The target was a cupin domain-containing protein from Actinomycetota.

Target sequence: MHSFGFEDVRRRLEDANGGYEIVHASPGLEIGVYVLVAPEPDRQQPHADDEIYIPIAGSGTLQVEGEDVPVREGEALFVEAGAEHRFTAYESLSLLVVFARPAE

Starting binder sequence: HSIEERRRLEELREQKEELEEEFDEAEEEFNEFLEEMAEEGGELNPEERRELAMEAARLFMNLMQLYQMYKNVEREIEELLAQ

In silico complex, binder last:
């Protein structure tokens, strides 16, 4: 049985109190692990590409253009390019992020 | 352990092996998808890029689901053995 291949990255980022690490990059596709740890707020800015978030561990809320969407295990979250969004209400939240095209 | 407990443990061990095989197959599929994406050099329009991102997400969610199911079965086995 393989370990879940992103667990080492997730743990390292959680131990560092959050961060983002790219784990795959190809033409048109970037995949990273994003970890948020309270009390540090989510400071991200709107991105030029569509994004999909897949919860790995933890819980929280995603605010998208002022609307609250719960972060639920097993449910991917889609954010359109240019939309304002930020995660809130977390203690520790780990996600896989899929960008439809890497931002420069 | 009772006869029923031994039967349950055998069932769980079989489930664990089946999930391990399914996980390995799903992981291979995900990695092959990523390798194919790394080899493509053509430009993609925004909709094509979105569809690739959704496919990656689908493959990852399946992989994560299988992993979680395996860990749940593993935990149940440990609980039966610890009583």
């Amino acid at each position: 049985m393989h370990s879940f291949g992103f667990e080492d990255v997730r743990r390292r980022l959680e131990d560092a109190n959050g961060g983002y690490e790219i784990v795959h990059a190809s033409p048109g596709l970037e995949i990273g692990v994003y970890v948020l740890v309270a009390p540090e707020p989510d400071r991200q800015q709107p991105h030029a590409d569509d994004e999909i978030y897949i919860p790995i561990a933890g819980s929280g809320t995603l605010q998208v253009e002022g609307e609250d969407v719960p972060v639920r295990e097993g449910e991917a979250l889609f954010v359109e390019a240019g939309a304002e969004h930020r995660f809130t209400a977390y203690e520790s939240l780990s996600l896989l992020v899929v960008f439809a095209r890497p931002a420069e | 352990h009772s006869i029923e407990e031994r039967r349950r443990l055998e069932e769980l061990r079989e489930q664990k092996e089946e999930l391990e095989e399914e996980f390995d197959e799903a992981e291979e599929e995900f990695n092959e998808f990523l390798e194919e994406m790394a080899e493509e050099g053509g430009e993609l329009n925004p909709e094509e890029r979105r569809e690739l991102a959704m496919e990656a997400a689908r493959l990852f969610m399946n992989l994560m689901q299988l992993y979680q199911m395996y860990k749940n079965v593993e935990r149940e086995i440990e609980e039966l053995l610890a009583q």

All structures and changes in binding described here were computed, and none was checked by experiment.

## Variant 1: E27W

E27W, in binder helix 1, made predicted binding much weaker than in the starting design. The glutamate had only grazed target H2, and with tryptophan the binder could not be placed reliably. So marginal a contact did not explain the loss, although the bulky ring may have been hard to accommodate.

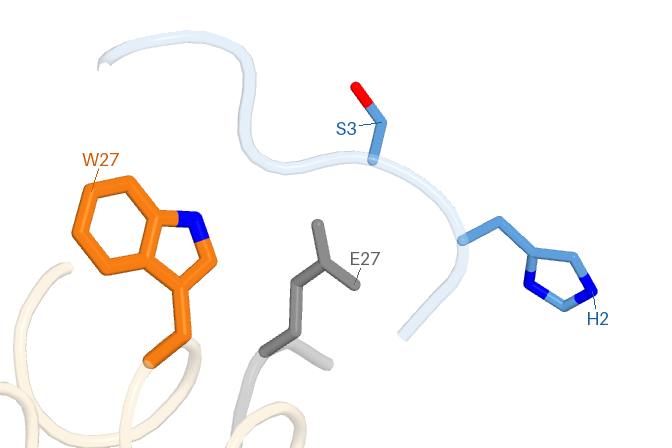
E27W is shown near target H2 and S3, with the old side chain gray, the new one orange and target residues blue. Only one of the repeated predictions is pictured each time, with dashes for its possible hydrogen bonds; the discussion ignores those that don't recur across predictions.

## Variant 2: L34Q/R49Y/M54N/A57D

Computed binding fell sharply with L34Q/R49Y/M54N/A57D. In the parent, binder L34 lay against target H24, R49 against target G28, A100 and R101, and both M54 and A57 against target I52. No dependable complex emerged, possibly because polar side chains were poor partners for the hydrophobic I52.

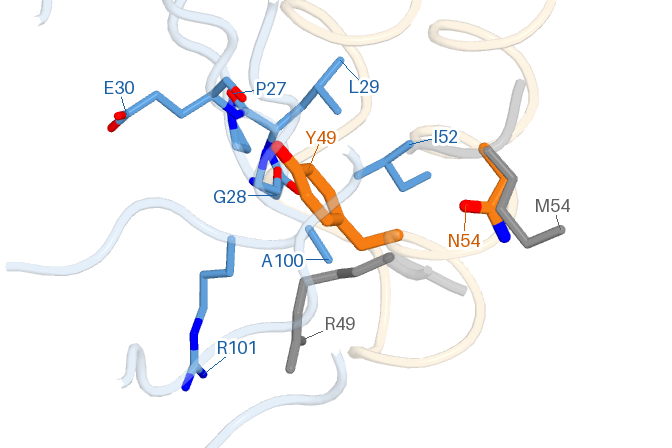
R49Y and M54N are overlaid on the parent's pose near target G28, I52, A100 and R101.

## Variant 3: D24M/L34Y/Y67M

Predicted affinity was far lower for D24M/L34Y/Y67M. Binder D24 had hydrogen-bonded to target H2, L34 had contacted target H24, and Y67 had covered target M1 and F4. The variant's position was uncertain, and no single mutation could be blamed.

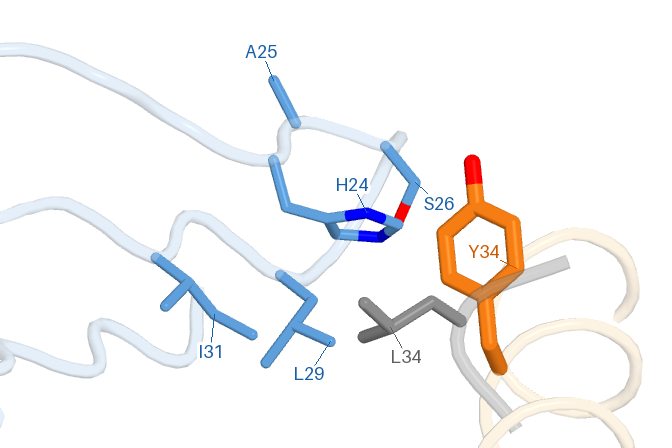
L34Y is shown with target H24, S26, L29 and I31.

## Variant 4: L34Y/A57G/F60V/Q68F

L34Y/A57G/F60V/Q68F was expected to be a much weaker binder. Binder F60 had occupied a hydrophobic patch formed by target F4, F6, I54, I56 and L96, with binder A57 nearby on target I52. No clear binding mode remained. Valine may have underfilled the patch, and glycine may have destabilized helix 2.

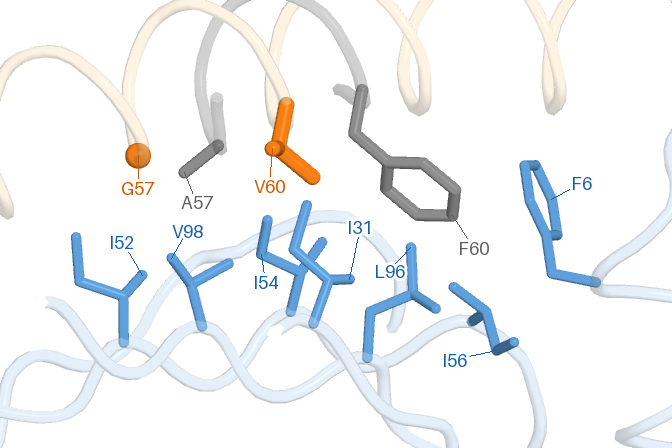
F60V and A57G are shown with target F6, I52, I54, I56 and L96.

## Variant 5: F33R

F33R alone greatly lowered predicted affinity. This helix 1 phenylalanine had only brushed target L29, yet its replacement left the complex poorly defined. Direct contacts did not account for this; the ring may have supported the binder's own fold.

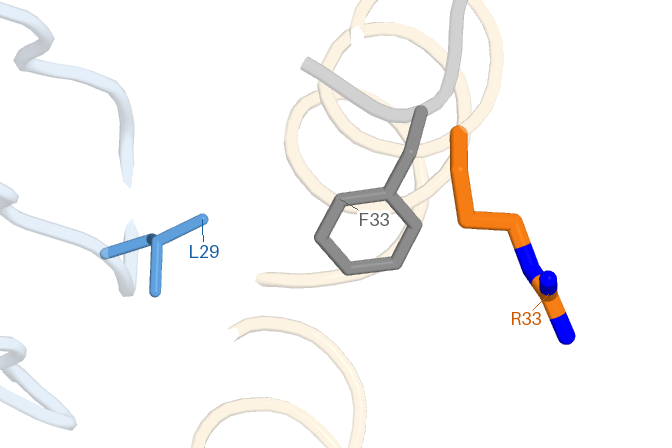
F33R is shown beside target L29.

## Variant 6: M54F/Y67W

Predicted binding was stronger with M54F/Y67W, which became the parent. On helix 2, F54 kept the contact with target I52 and added target F78, while W67 retained target F4 and exchanged M1 for H2 and S3. Binder Y70 also reached target H2, and binder M64 left target I54. The larger aromatic groups probably covered the surface better, though their contributions were not separated.

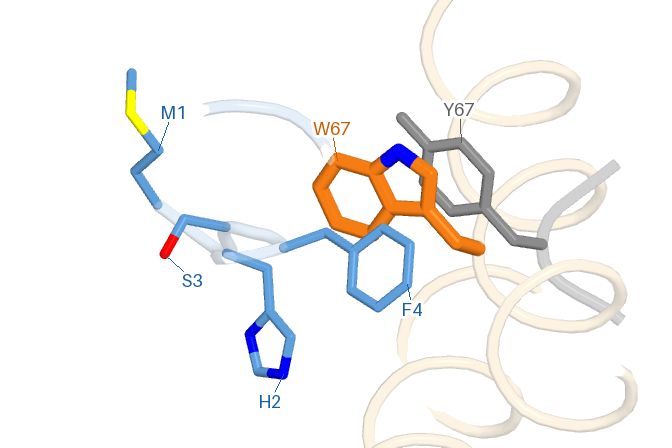
Y67W is shown with target M1, H2, S3 and F4.

## Variant 7: A38D/A56P/F60Y

Computed binding went down with A38D/A56P/F60Y. Binder D38 gained a hydrogen bond to target H24, and P56 met target I31 and V98. However, binder Y60 and M61 lost target I54, A57 lost target I52, and M64 lost target I56. A proline within helix 2, or a hydroxyl in the hydrophobic patch, may have loosened the packing.

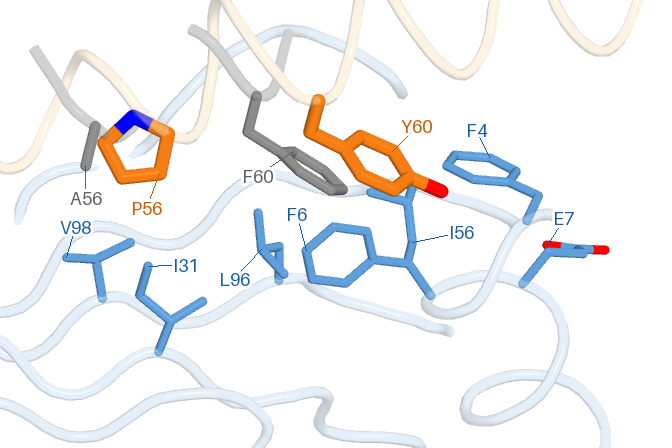
F60Y and A56P are shown with target F4, F6, I31, I56, L96 and V98.

## Variant 8: F30V/L34R/A53V/L63K

F30V/L34R/A53V/L63K had a much lower predicted affinity than the parent. The original residues had made contact with target F6, H24, A100 and F4, respectively, and the variant had no trustworthy placement. Resizing nonpolar side chains while replacing leucines with charged ones plausibly spoiled the fit.

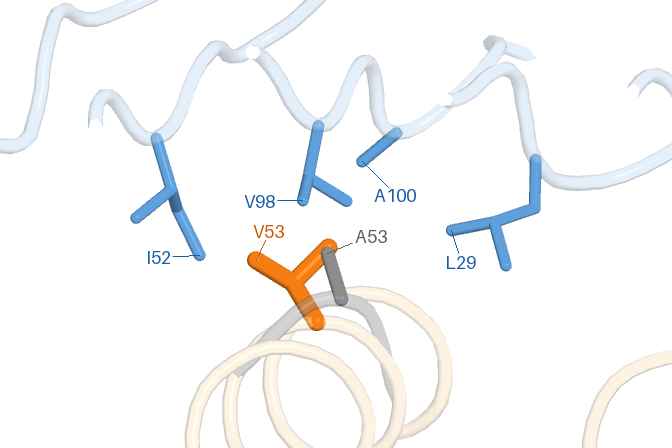
A53V is overlaid on the parent's pose near target L29, I52, V98 and A100.

## Variant 9: R49N

R49N raised predicted affinity and was carried forward. The helix 2 asparagine preserved the contact with target G28 and the hydrogen bond to the backbone of target R101, and touched A100 instead of P102. Binder L63 lost target F4. Removing a positive charge near target R101 while keeping the hydrogen bond was a likely source of the gain.

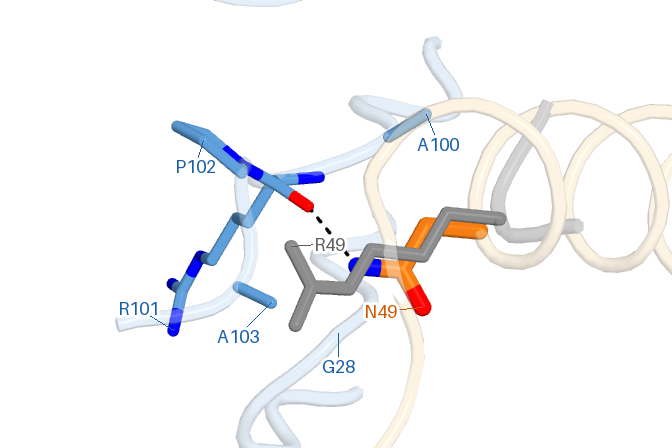
R49N is shown with target G28, A100, R101 and P102.

## Variant 10: D24E/F30Q/A57L/F60Y

Predicted binding was far weaker for D24E/F30Q/A57L/F60Y. In the parent, binder F30 rested on target F6, A57 on target I52 and I54, and F60 in the adjoining patch. The new contacts could not be established, but crowding at position 57 or added polarity at 30 and 60 could have contributed.

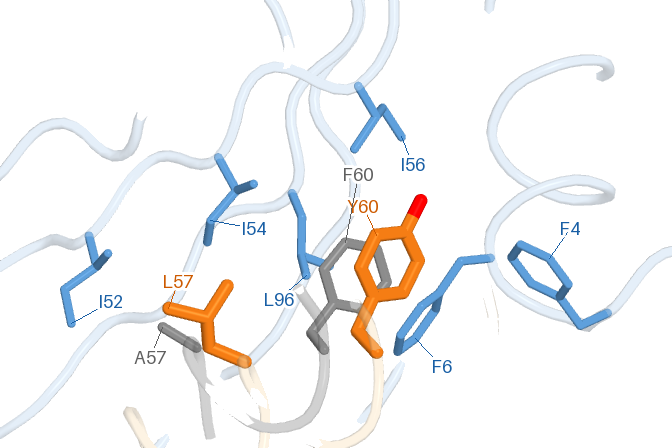
F60Y and A57L are shown with target F4, F6, I52, I54, I56 and L96.

## Variant 11: D24V/M61I

D24V/M61I left computed binding essentially unchanged, and the parent was retained. Binder I61 contacted target I54 as methionine had. V24 gave up the hydrogen bond to target H2, which binder Y70 also ceased to touch, suggesting that these interactions were dispensable.

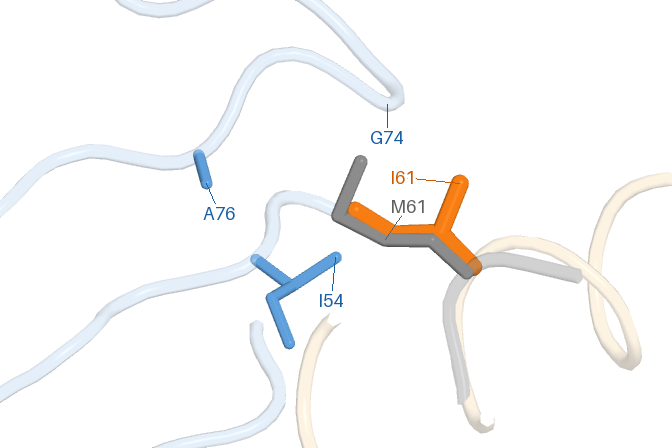
M61I is shown with target I54, G74 and A76.

## Variant 12: A38T/G42A/M64F/Q68K

A38T/G42A/M64F/Q68K was expected to be a stronger binder and replaced the parent. Binder F64 kept target I56 and extended to F4 and E73, while K68 formed a salt bridge with target E73 where glutamine had lacked a steady partner. Binder L63 regained target F4, and A57 lost target I54. Because T38 and A42 made little or no contact, the helix 2 mutations were the likelier contributors, although neither was tested alone.

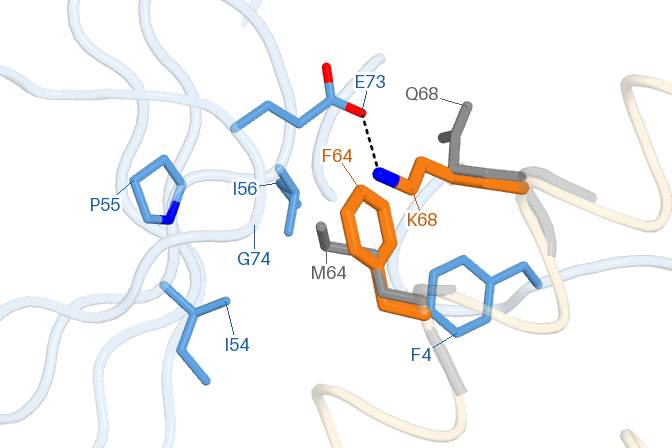
M64F and Q68K are shown with target F4, I54, I56 and E73.

## Variant 13: E20N/L34N/A42L

With E20N/L34N/A42L, computed binding dropped steeply. Of these helix 1 residues, only L34 had made a substantial contact, with target H24. The resulting complex was unreliable, as with every earlier replacement of L34. This pointed to a need for leucine, but other mutations had always accompanied its loss.

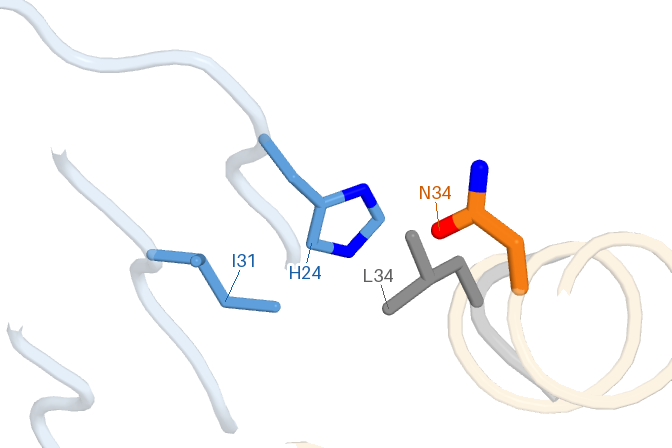
L34N is shown with target H24 and I31.

## Variant 14: F23H/F54V/A57N/F60S

Predicted affinity was much lower with F23H/F54V/A57N/F60S. Binder F23 had lain against target H2 and F4, F54 against target I52 and F78, and A57 and F60 across the neighboring hydrophobic surface. No convincing arrangement was found, probably because so much nonpolar packing was removed at once.

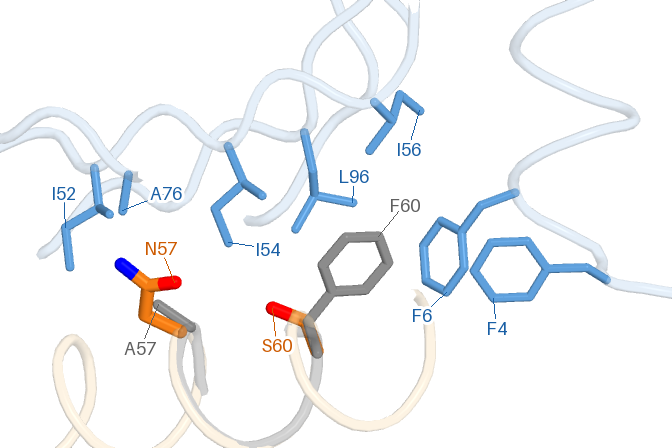
F60S and A57N are overlaid on the parent's pose near target F4, F6, I52, I54, I56 and L96.

## Variant 15: F23W/D24E/A57E/Y70R

F23W/D24E/A57E/Y70R greatly weakened predicted binding. The binder shifted: W23 met target S3 instead of H2 and F4, E24 and R70 had no stable partners, and contacts with target F6 and L29 were lost. Binder E57 sat against target I52, I54 and A76, where a charge was probably unfavorable.

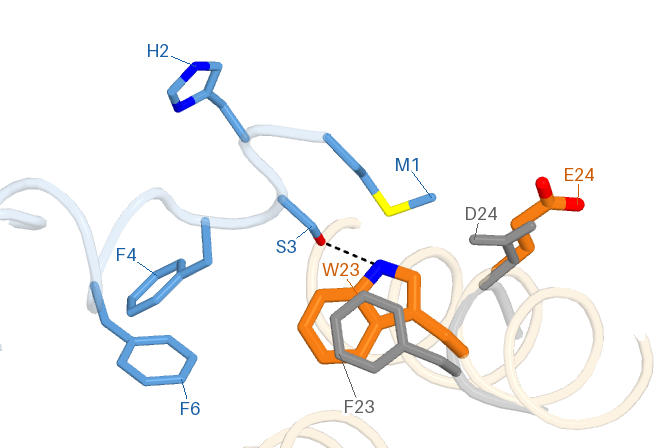
F23W and D24E are shown with target M1, H2, S3, F4 and F6.

## Variant 16: P46A/L52N/L63I

Computed binding went up with P46A/L52N/L63I, and these helix 2 mutations were kept. Each position retained its target partners: P102 and A103 for A46, L29 for N52, and F4 for I63. Binder F23 and Y70 gained target M1, whereas F23 and D24 lost target H2 and M61 lost target A76. These exchanges offered no clear explanation for the improvement.

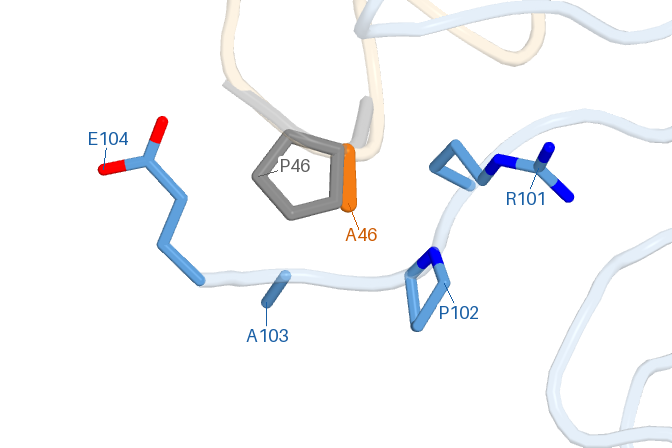
P46A is shown with target R101, P102, A103 and E104.

## Final design

Variant 16 was the best design overall, with much stronger predicted binding than the starting binder. It carried A38T/G42A/P46A/R49N/L52N/M54F/L63I/M64F/Y67W/Q68K, accumulated from variants 6, 9, 12 and 16.

Final binder sequence: HSIEERRRLEELREQKEELEEEFDEAEEEFNEFLEEMTEEGAELNAEENRENAFEAARLFMNIFQLWKMYKNVEREIEELLAQ

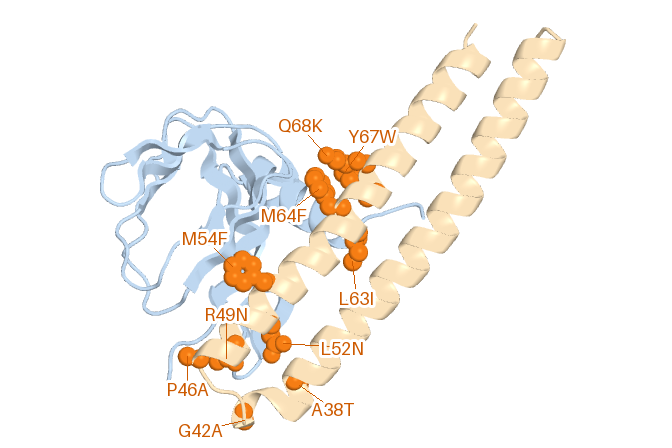
The final complex is shown with the target pale blue, the binder pale orange and side chains that differ from the start as orange spheres.

## What the predictions favored

The predictions favored a hydrophobic, largely aromatic face on binder helix 2. F60 lay at its center, against target F4, F6, I54, I56 and L96. Binder F54 covered target I52 and F78, small alanines occupied positions 53 and 57, and methionine or isoleucine suited position 61. Binder I63, F64 and W67 gathered around target F4. From helix 1, F23 met target M1 and F4, while F30, L34 and M37 met target F6, H24 and L29, respectively.

Around this core, the favored designs matched the target's polar groups. Neutral binder N49 hydrogen-bonded to the backbone of target R101, and binder R50 and K68 formed salt bridges with target D50 and E73, respectively.

The predictions argued most directly against E27W and F33R, each tested alone. They also disfavored replacing binder F30, L34, A57 or F60, or placing proline at position 56, although that evidence came entirely from combined mutations.